# A nanobody against a Pseudomonas DUF600 protein, side chain by side chain

The starting design was a 119-residue nanobody that sat across a helix and a neighbouring strand of its target, a DUF600 domain-containing protein from Pseudomonas.

Target sequence: MKEQLEILNSLAALIYEEAPNACEEIVYKAELDLDEGWVESSFSYSKNGVRHSDFLSDSCEVGVSALVSKLNEHMFQHTGGRWRCFVMKFDRDFEVSTDFEY

Starting nanobody: QLQLVESGGGLVQPGGSLRLSCEASGSTSSIFLMAWYRQAPGKQRELVAPISGRGKTRYADSVKGRFTISRDNAKNTVYLQMNSLRPEDTAIYYCAALVVLLDDDVYHWGKGTPVTVSS

Predicted starting complex, target first:
């Protein structure tokens, strides 16, 4: 509960810091296969009405991947559900939404 | 509990300056972002400037070059330095903290500090 909140807000902070200034929307998506040990991710943002795909910096990607994996395990242990896709979106007004696909 | 307390508002002449402060207390470790908003009479609340934990900022076009947001993490305080004030800057200024939840996010709002720019 408290740890879950801290993980979510740490993820938001890390991803937000990676986007350029003056972005309108930011989207981070992670697809997990914890049994096979891979995470596929994408990071994109819109600027001046144009969509850009980009990479997180190496240090940010390590931190984000670790937090996503922790969140996945924490939620599994508390809910019994194991999602395989995590999406975090930021809009122009910095409203943040999360979505989980099982 | 997270609480936000604004101070520093008042009456000022056009061309003058004010510095607003927002002190956060309570559950501050879960804050994603802090920001200043303002609401003029009869208008919608608008974003003035956000600031991240590492100091990343941006500004509404109407205040760019005149306002500066900053933070002192040791004091859990965010500041808004307002220079070259104009009558159209008259508003109630709100400090906000954004906290991300599992299904949604939530803004925590201060009570506001009024700023009046008038000759």

Every structure here was predicted, and every binding outcome was computed from those structures rather than measured. Residues are numbered sequentially along each chain, not by an antibody scheme.

All three binding loops took part. In CDR1, Phe32 lay among the target's Ala12, Ala13, Tyr16, Phe90 and Val96. CDR2 met the end of the helix around target Tyr16 and Glu17, while CDR3 reached both target Asn9 and the strand carrying Val96. The binder's Leu33, Leu47, Pro50 and Leu98 gathered around target Phe94. Each mutant was made from the running best, initially this design, and compared with it.

## The nonpolar patch between helix and strand

Modeling suggested that, upon mutation of Leu98 to Thr in CDR3, the binder lost much of its affinity. Leucine had rested against target Phe94, and the mutant could not be placed reliably on the target. A shorter, more polar side chain probably covered that ring poorly.

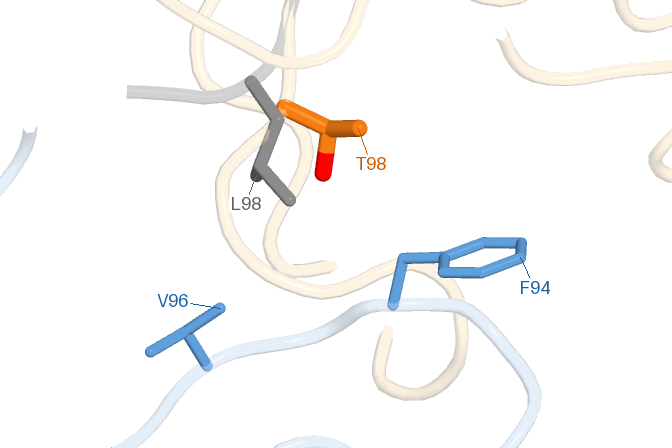
Leu98 to Thr, laid onto the earlier design's pose near target Phe94 and Val96, with the old side chain gray, the new one orange and target residues blue. Only one of the repeated predictions is pictured each time, with dashes for its possible hydrogen bonds; the description keeps to bonds found in a majority of the models.

On the next prediction, Phe32 to Leu would make binding weaker. The binder's ring had spanned the patch from target Ala12 to Val96. No trustworthy pose emerged with leucine, which is hydrophobic too but presumably lacked the breadth to fill this space.

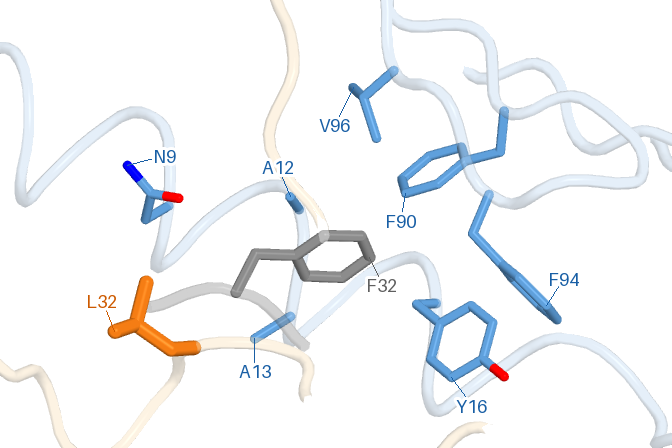
Phe32 to Leu, laid onto the earlier pose among target Ala12, Tyr16, Phe90 and Val96.

Within CDR3, changing Val100 to Thr sharply decreased predicted affinity. Valine had touched target Asn9 and Val96, with its backbone hydrogen-bonded to Asn9; the mutant's placement was uncertain. Threonine has nearly the same shape, so the likely cost was putting a hydroxyl where a methyl had been.

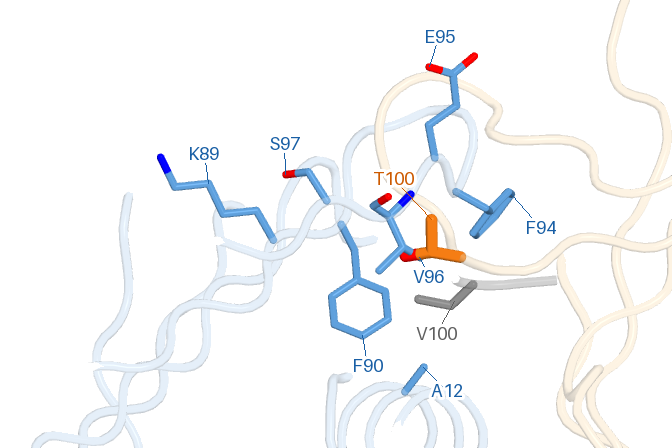
Val100 to Thr, laid onto the earlier pose near target Ala12, Phe94 and Val96.

Val100 to His left the nanobody a far weaker binder in the model. No dependable pose showed what became of valine's contacts, but a larger, polar ring plausibly fitted badly between target Asn9 and Val96.

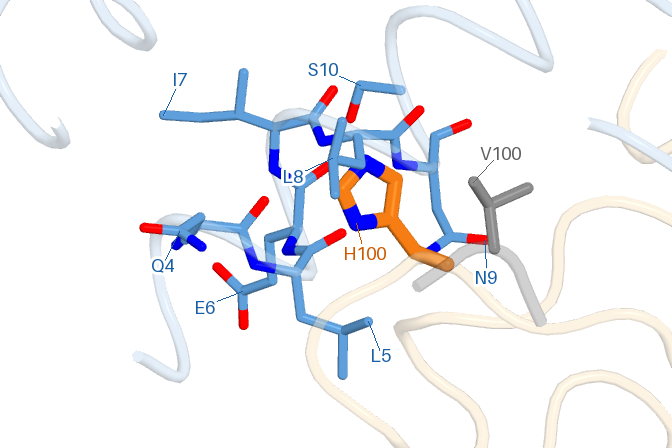
Val100 to His, laid onto the earlier pose beside target Leu5, Leu8 and Asn9.

Were the binder to take on Phe32 to Val, the expected result would be a large loss of binding. The model again settled on no clear arrangement. Valine is smaller than leucine and fared worse, consistent with a need to reach across to target Tyr16 and Phe90.

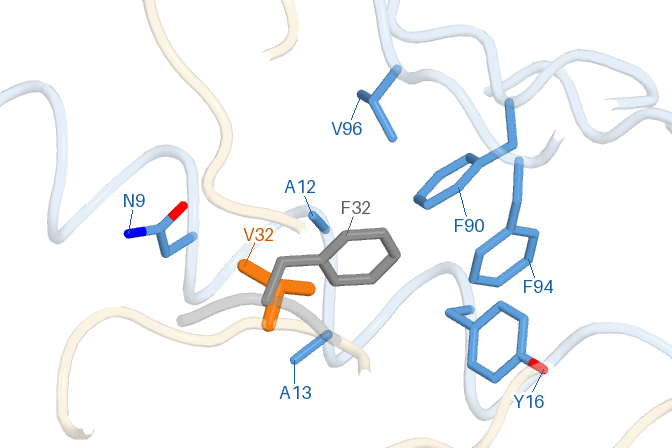
Phe32 to Val among target Ala12, Ala13, Tyr16, Phe90 and Val96.

Following mutation of Leu33 to Trp in CDR1, the modelled complex was much less stable. Leucine had fitted against target Tyr16 and Phe94, whereas the mutant had no convincing pose, perhaps because the indole was too bulky. The starting design remained the running best.

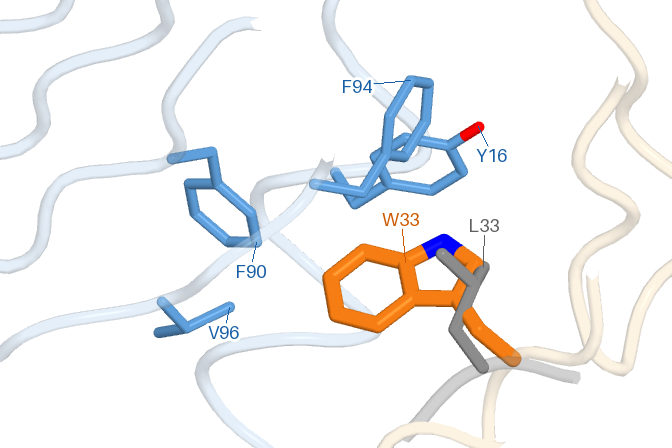
Leu33 to Trp near target Tyr16, Phe90, Phe94 and Val96.

## The edge of the strand

Modeling suggested that, upon mutation of Asp105 to Ser in CDR3, the binder gained affinity. Aspartate had hydrogen-bonded to the backbone of target Val96, but held its negative charge close to target Glu95. Serine kept that bond, nestled against Val96 and added a backbone-to-backbone hydrogen bond with it. Relief of charge repulsion probably helped the chains pair. Although binder Arg58 lost its bond to the backbone of target Arg92, this mutant became the running best.

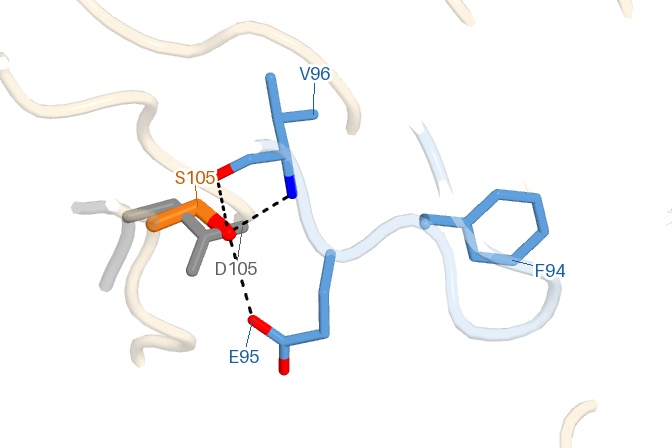
Asp105 to Ser beside target Phe94, Glu95 and Val96.

As predicted, Ser105 to Gly would make binding much weaker. Glycine preserved the backbone pairing with target Val96 but gave up serine's side-chain hydrogen bond and packing. Removing the charge was evidently not enough, and glycine's flexibility may also have loosened the loop.

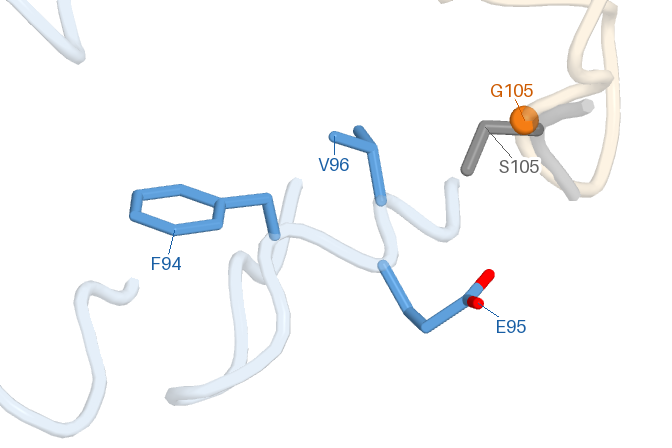
Ser105 to Gly beside target Phe94, Glu95 and Val96.

## The helix and the loop beyond it

Within CDR2, changing Arg58 to Asp greatly increased predicted affinity. Arginine had leaned on target Phe94; aspartate lay against target Asn21 instead, and the backbone of binder Thr57 gained a hydrogen bond to that asparagine. The shorter side chain may have let CDR2 settle against the target's loop, though size and charge changed together. Asp58 was carried forward.

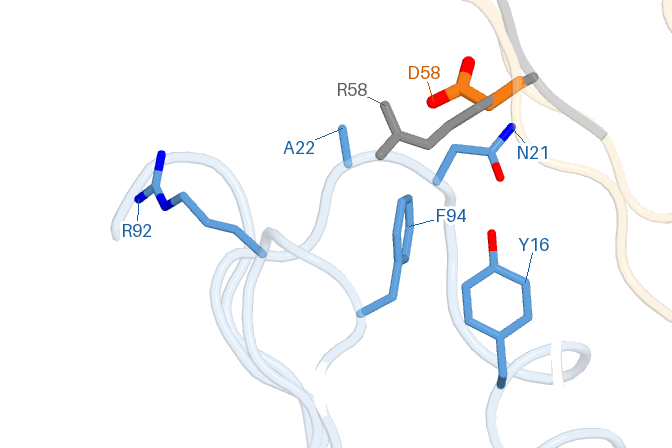
Arg58 to Asp near target Asn21, Arg92 and Phe94.

Ser29 to His, in CDR1, left the nanobody about as good a binder in the model. Serine had touched target Glu6 and hydrogen-bonded to it, while histidine kept the contact without the bond. That bond apparently mattered little, and the running best kept serine.

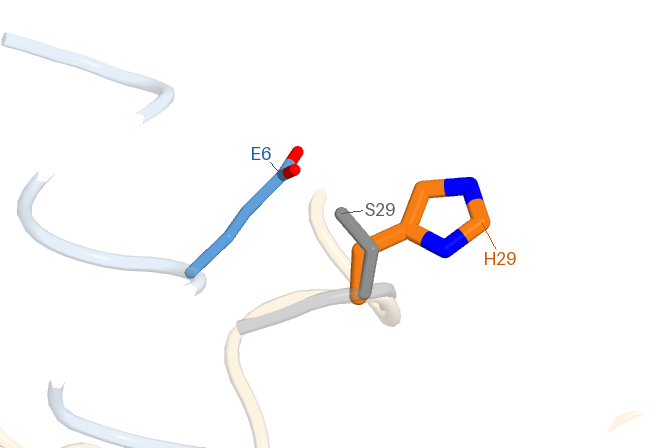
Ser29 to His beside target Glu6.

Were the binder to take on Val99 to Ala, the expected result would be little change in binding. Either side chain only grazed target Asn9, so trimming this CDR3 residue removed little from the interface. The mutation was not kept.

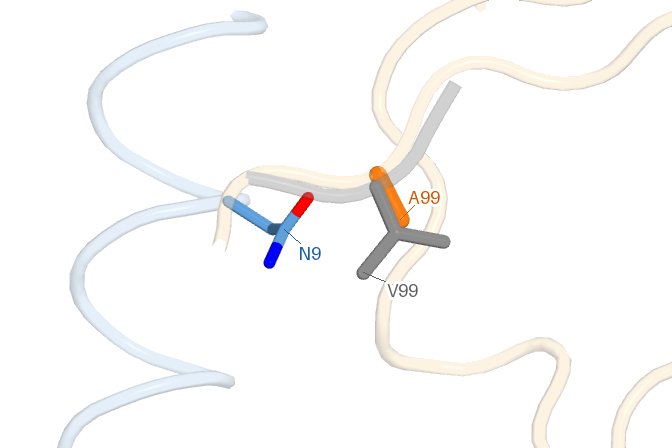
Val99 to Ala near target Asn9.

Following mutation of Ser52 to Thr in CDR2, the modelled complex was more stable. Both residues lay against target Tyr16 and Glu17 and hydrogen-bonded to Glu17. Elsewhere, binder Phe32 gained contact with target Phe94, and binder Lys56 gained a hydrogen bond to Glu17 as binder Arg54 lost one. The extra methyl may have tightened the fit, and Thr52 joined the running best.

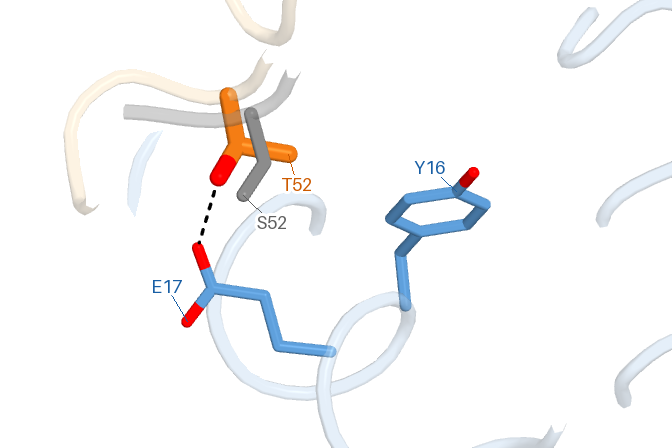
Ser52 to Thr against target Tyr16 and Glu17.

## Around the target's Val96

Modeling suggested that, upon mutation of Ser105 to Tyr, the binder lost affinity. Tyrosine touched and hydrogen-bonded to target Glu95, but serine's contacts with target Val96 vanished, as did the backbone pairing of binder Asp103 with target Thr98. The large ring seemed to ease CDR3 off the strand.

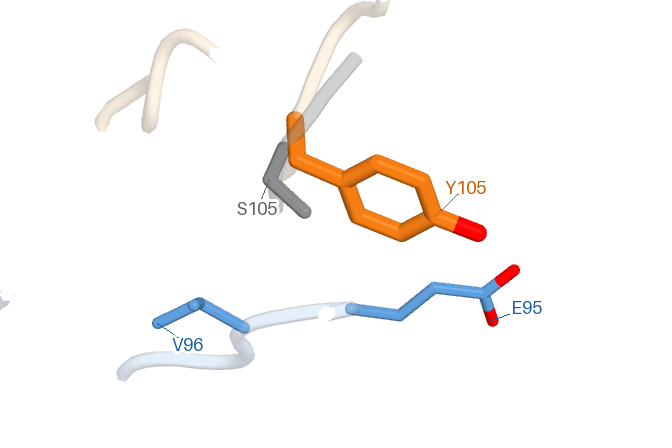
Ser105 to Tyr beside target Glu95 and Val96.

On this prediction, Val100 to Phe would make binding far weaker. Valine's hold on target Asn9 and Val96 was gone, and phenylalanine found no consistent partner. Binder Phe32 also lost contacts with target Asn9 and Phe94, suggesting that an oversized residue disturbed the adjacent loop.

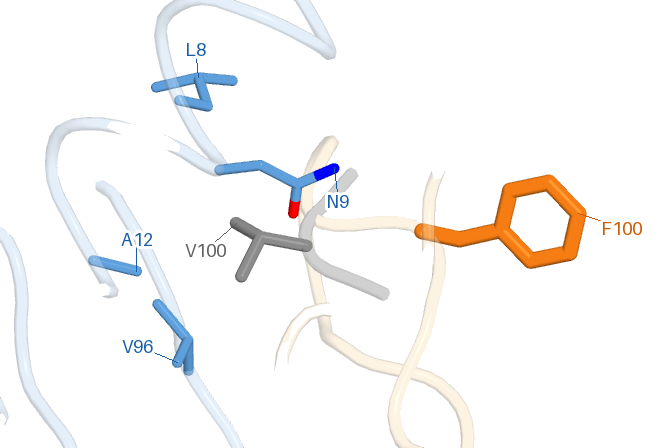
Val100 to Phe near target Leu8, Asn9, Ala12 and Val96.

Within CDR1, changing Phe32 to Tyr did not appreciably alter predicted affinity. Tyrosine preserved the ring's contacts and added a hydrogen bond to the backbone of target Phe94. That bond may only have repaid the cost of taking a hydroxyl out of water. Phenylalanine stayed.

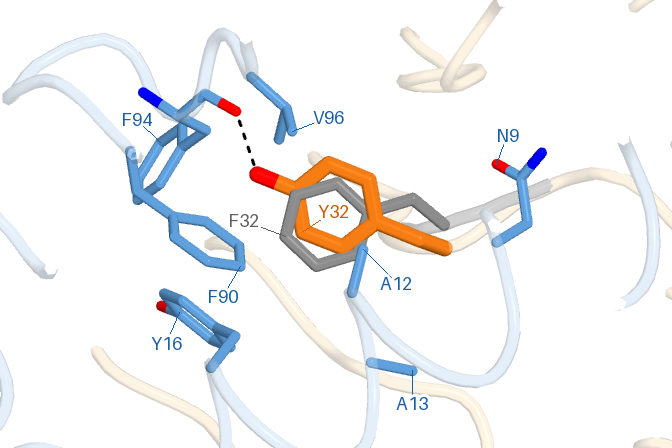
Phe32 to Tyr among target Asn9, Tyr16, Phe90, Phe94 and Val96.

## Where CDR2 and CDR3 flank the patch

Lys56 to Arg, in CDR2, left the nanobody a roughly equal binder by prediction. Lysine had hydrogen-bonded to the backbone of target Tyr16, Glu17 and Ala19. Arginine let go of Tyr16 and bonded to target Asn21, so either long, positive side chain seemed to suit the carbonyls at the helix end. Lysine was retained.

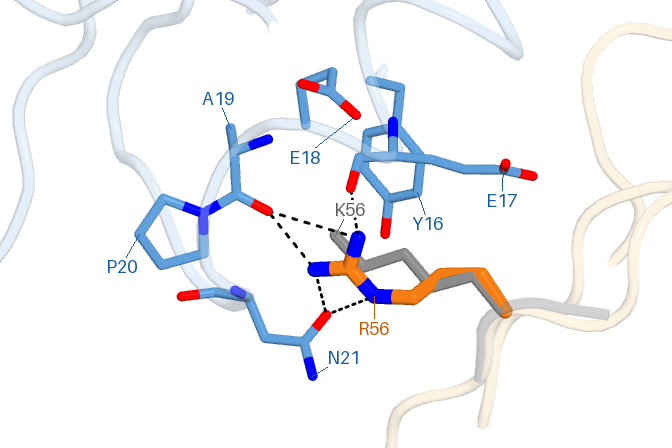
Lys56 to Arg near target Tyr16, Glu17, Ala19 and Asn21.

Were the binder to take on Val100 to Ile, the expected result would be a large loss of binding. Isoleucine kept valine's contacts and even reached target Ala12. However, binder Asp103 lost its pairing with target Thr98, and binder Phe32 and Lys56 also lost contacts. Even one extra carbon may have wedged the surfaces apart.

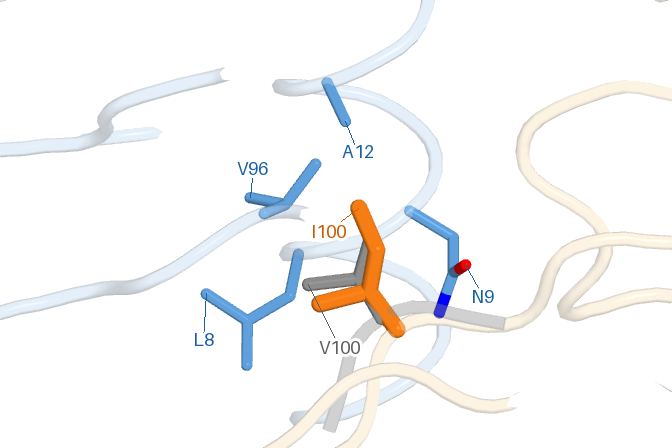
Val100 to Ile near target Leu8, Asn9, Ala12 and Val96.

Following mutation of Thr52 to Ile, the modelled complex was about equally stable. Isoleucine gave up the hydrogen bond to target Glu17 and lay against target Ala13 and Tyr16. Since threonine outranked serine and matched isoleucine, a branched shape probably mattered more than the hydroxyl. Threonine stayed.

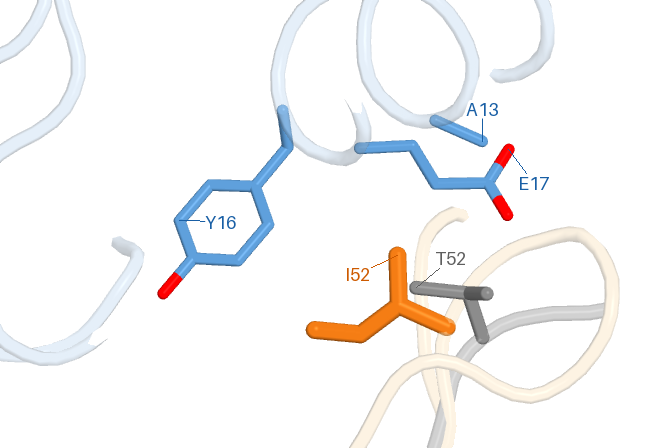
Thr52 to Ile beside target Ala13, Tyr16 and Glu17.

Modeling suggested that, upon mutation of Leu98 to Asp, the binder lost a great deal of affinity. Aspartate merely brushed target Phe94, where leucine had packed, and binder Thr57 lost its bond to target Asn21. As with threonine here, lost nonpolar cover was the likely cause, perhaps compounded by a negative charge near target Glu95.

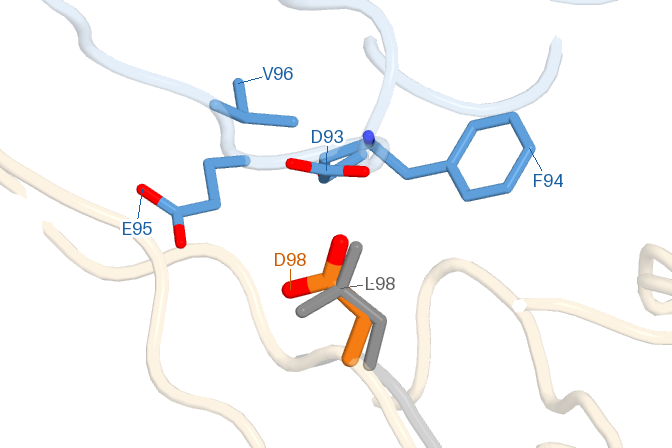
Leu98 to Asp near target Asp93, Phe94, Glu95 and Val96.

## The whole interface

The best design overall carried Ser52 to Thr, Arg58 to Asp and Asp105 to Ser. It ranked far above the start, and its interface was predicted with confidence.

Final nanobody: QLQLVESGGGLVQPGGSLRLSCEASGSTSSIFLMAWYRQAPGKQRELVAPITGRGKTDYADSVKGRFTISRDNAKNTVYLQMNSLRPEDTAIYYCAALVVLLDDSVYHWGKGTPVTVSS

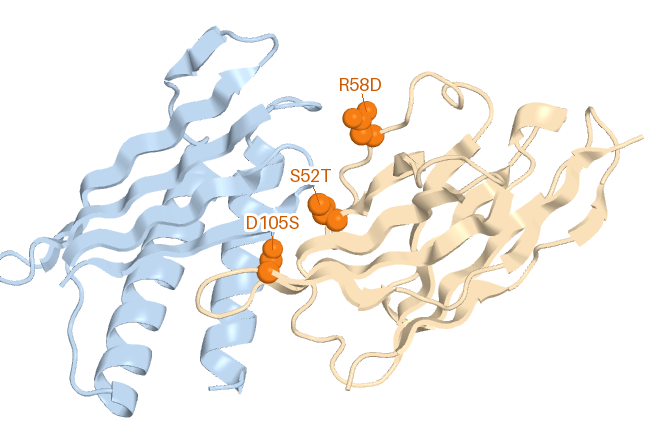
The whole final complex, with the target pale blue, the binder pale orange and the side chains that differ from the start as orange spheres.

Against this target, the predictions favored a closely fitted nonpolar centre. That meant an aromatic ring, Phe or Tyr, at binder position 32, leucines at 33 and 98 against target Phe94, and valine at 100 between target Asn9 and Val96. Around that centre, they favored serine at binder position 105 for pairing with the strand, aspartate over arginine at 58 beside target Asn21, Thr or Ile at 52, and Lys or Arg at 56. Binder positions 29 and 99 tolerated the mutations tried.

The predictions argued against smaller aliphatic residues at 32, tryptophan at 33, short polar residues at 98, and larger or more polar replacements for valine at 100. At 105, they disfavored a negative charge beside target Glu95, a bulky ring, or no side chain at all.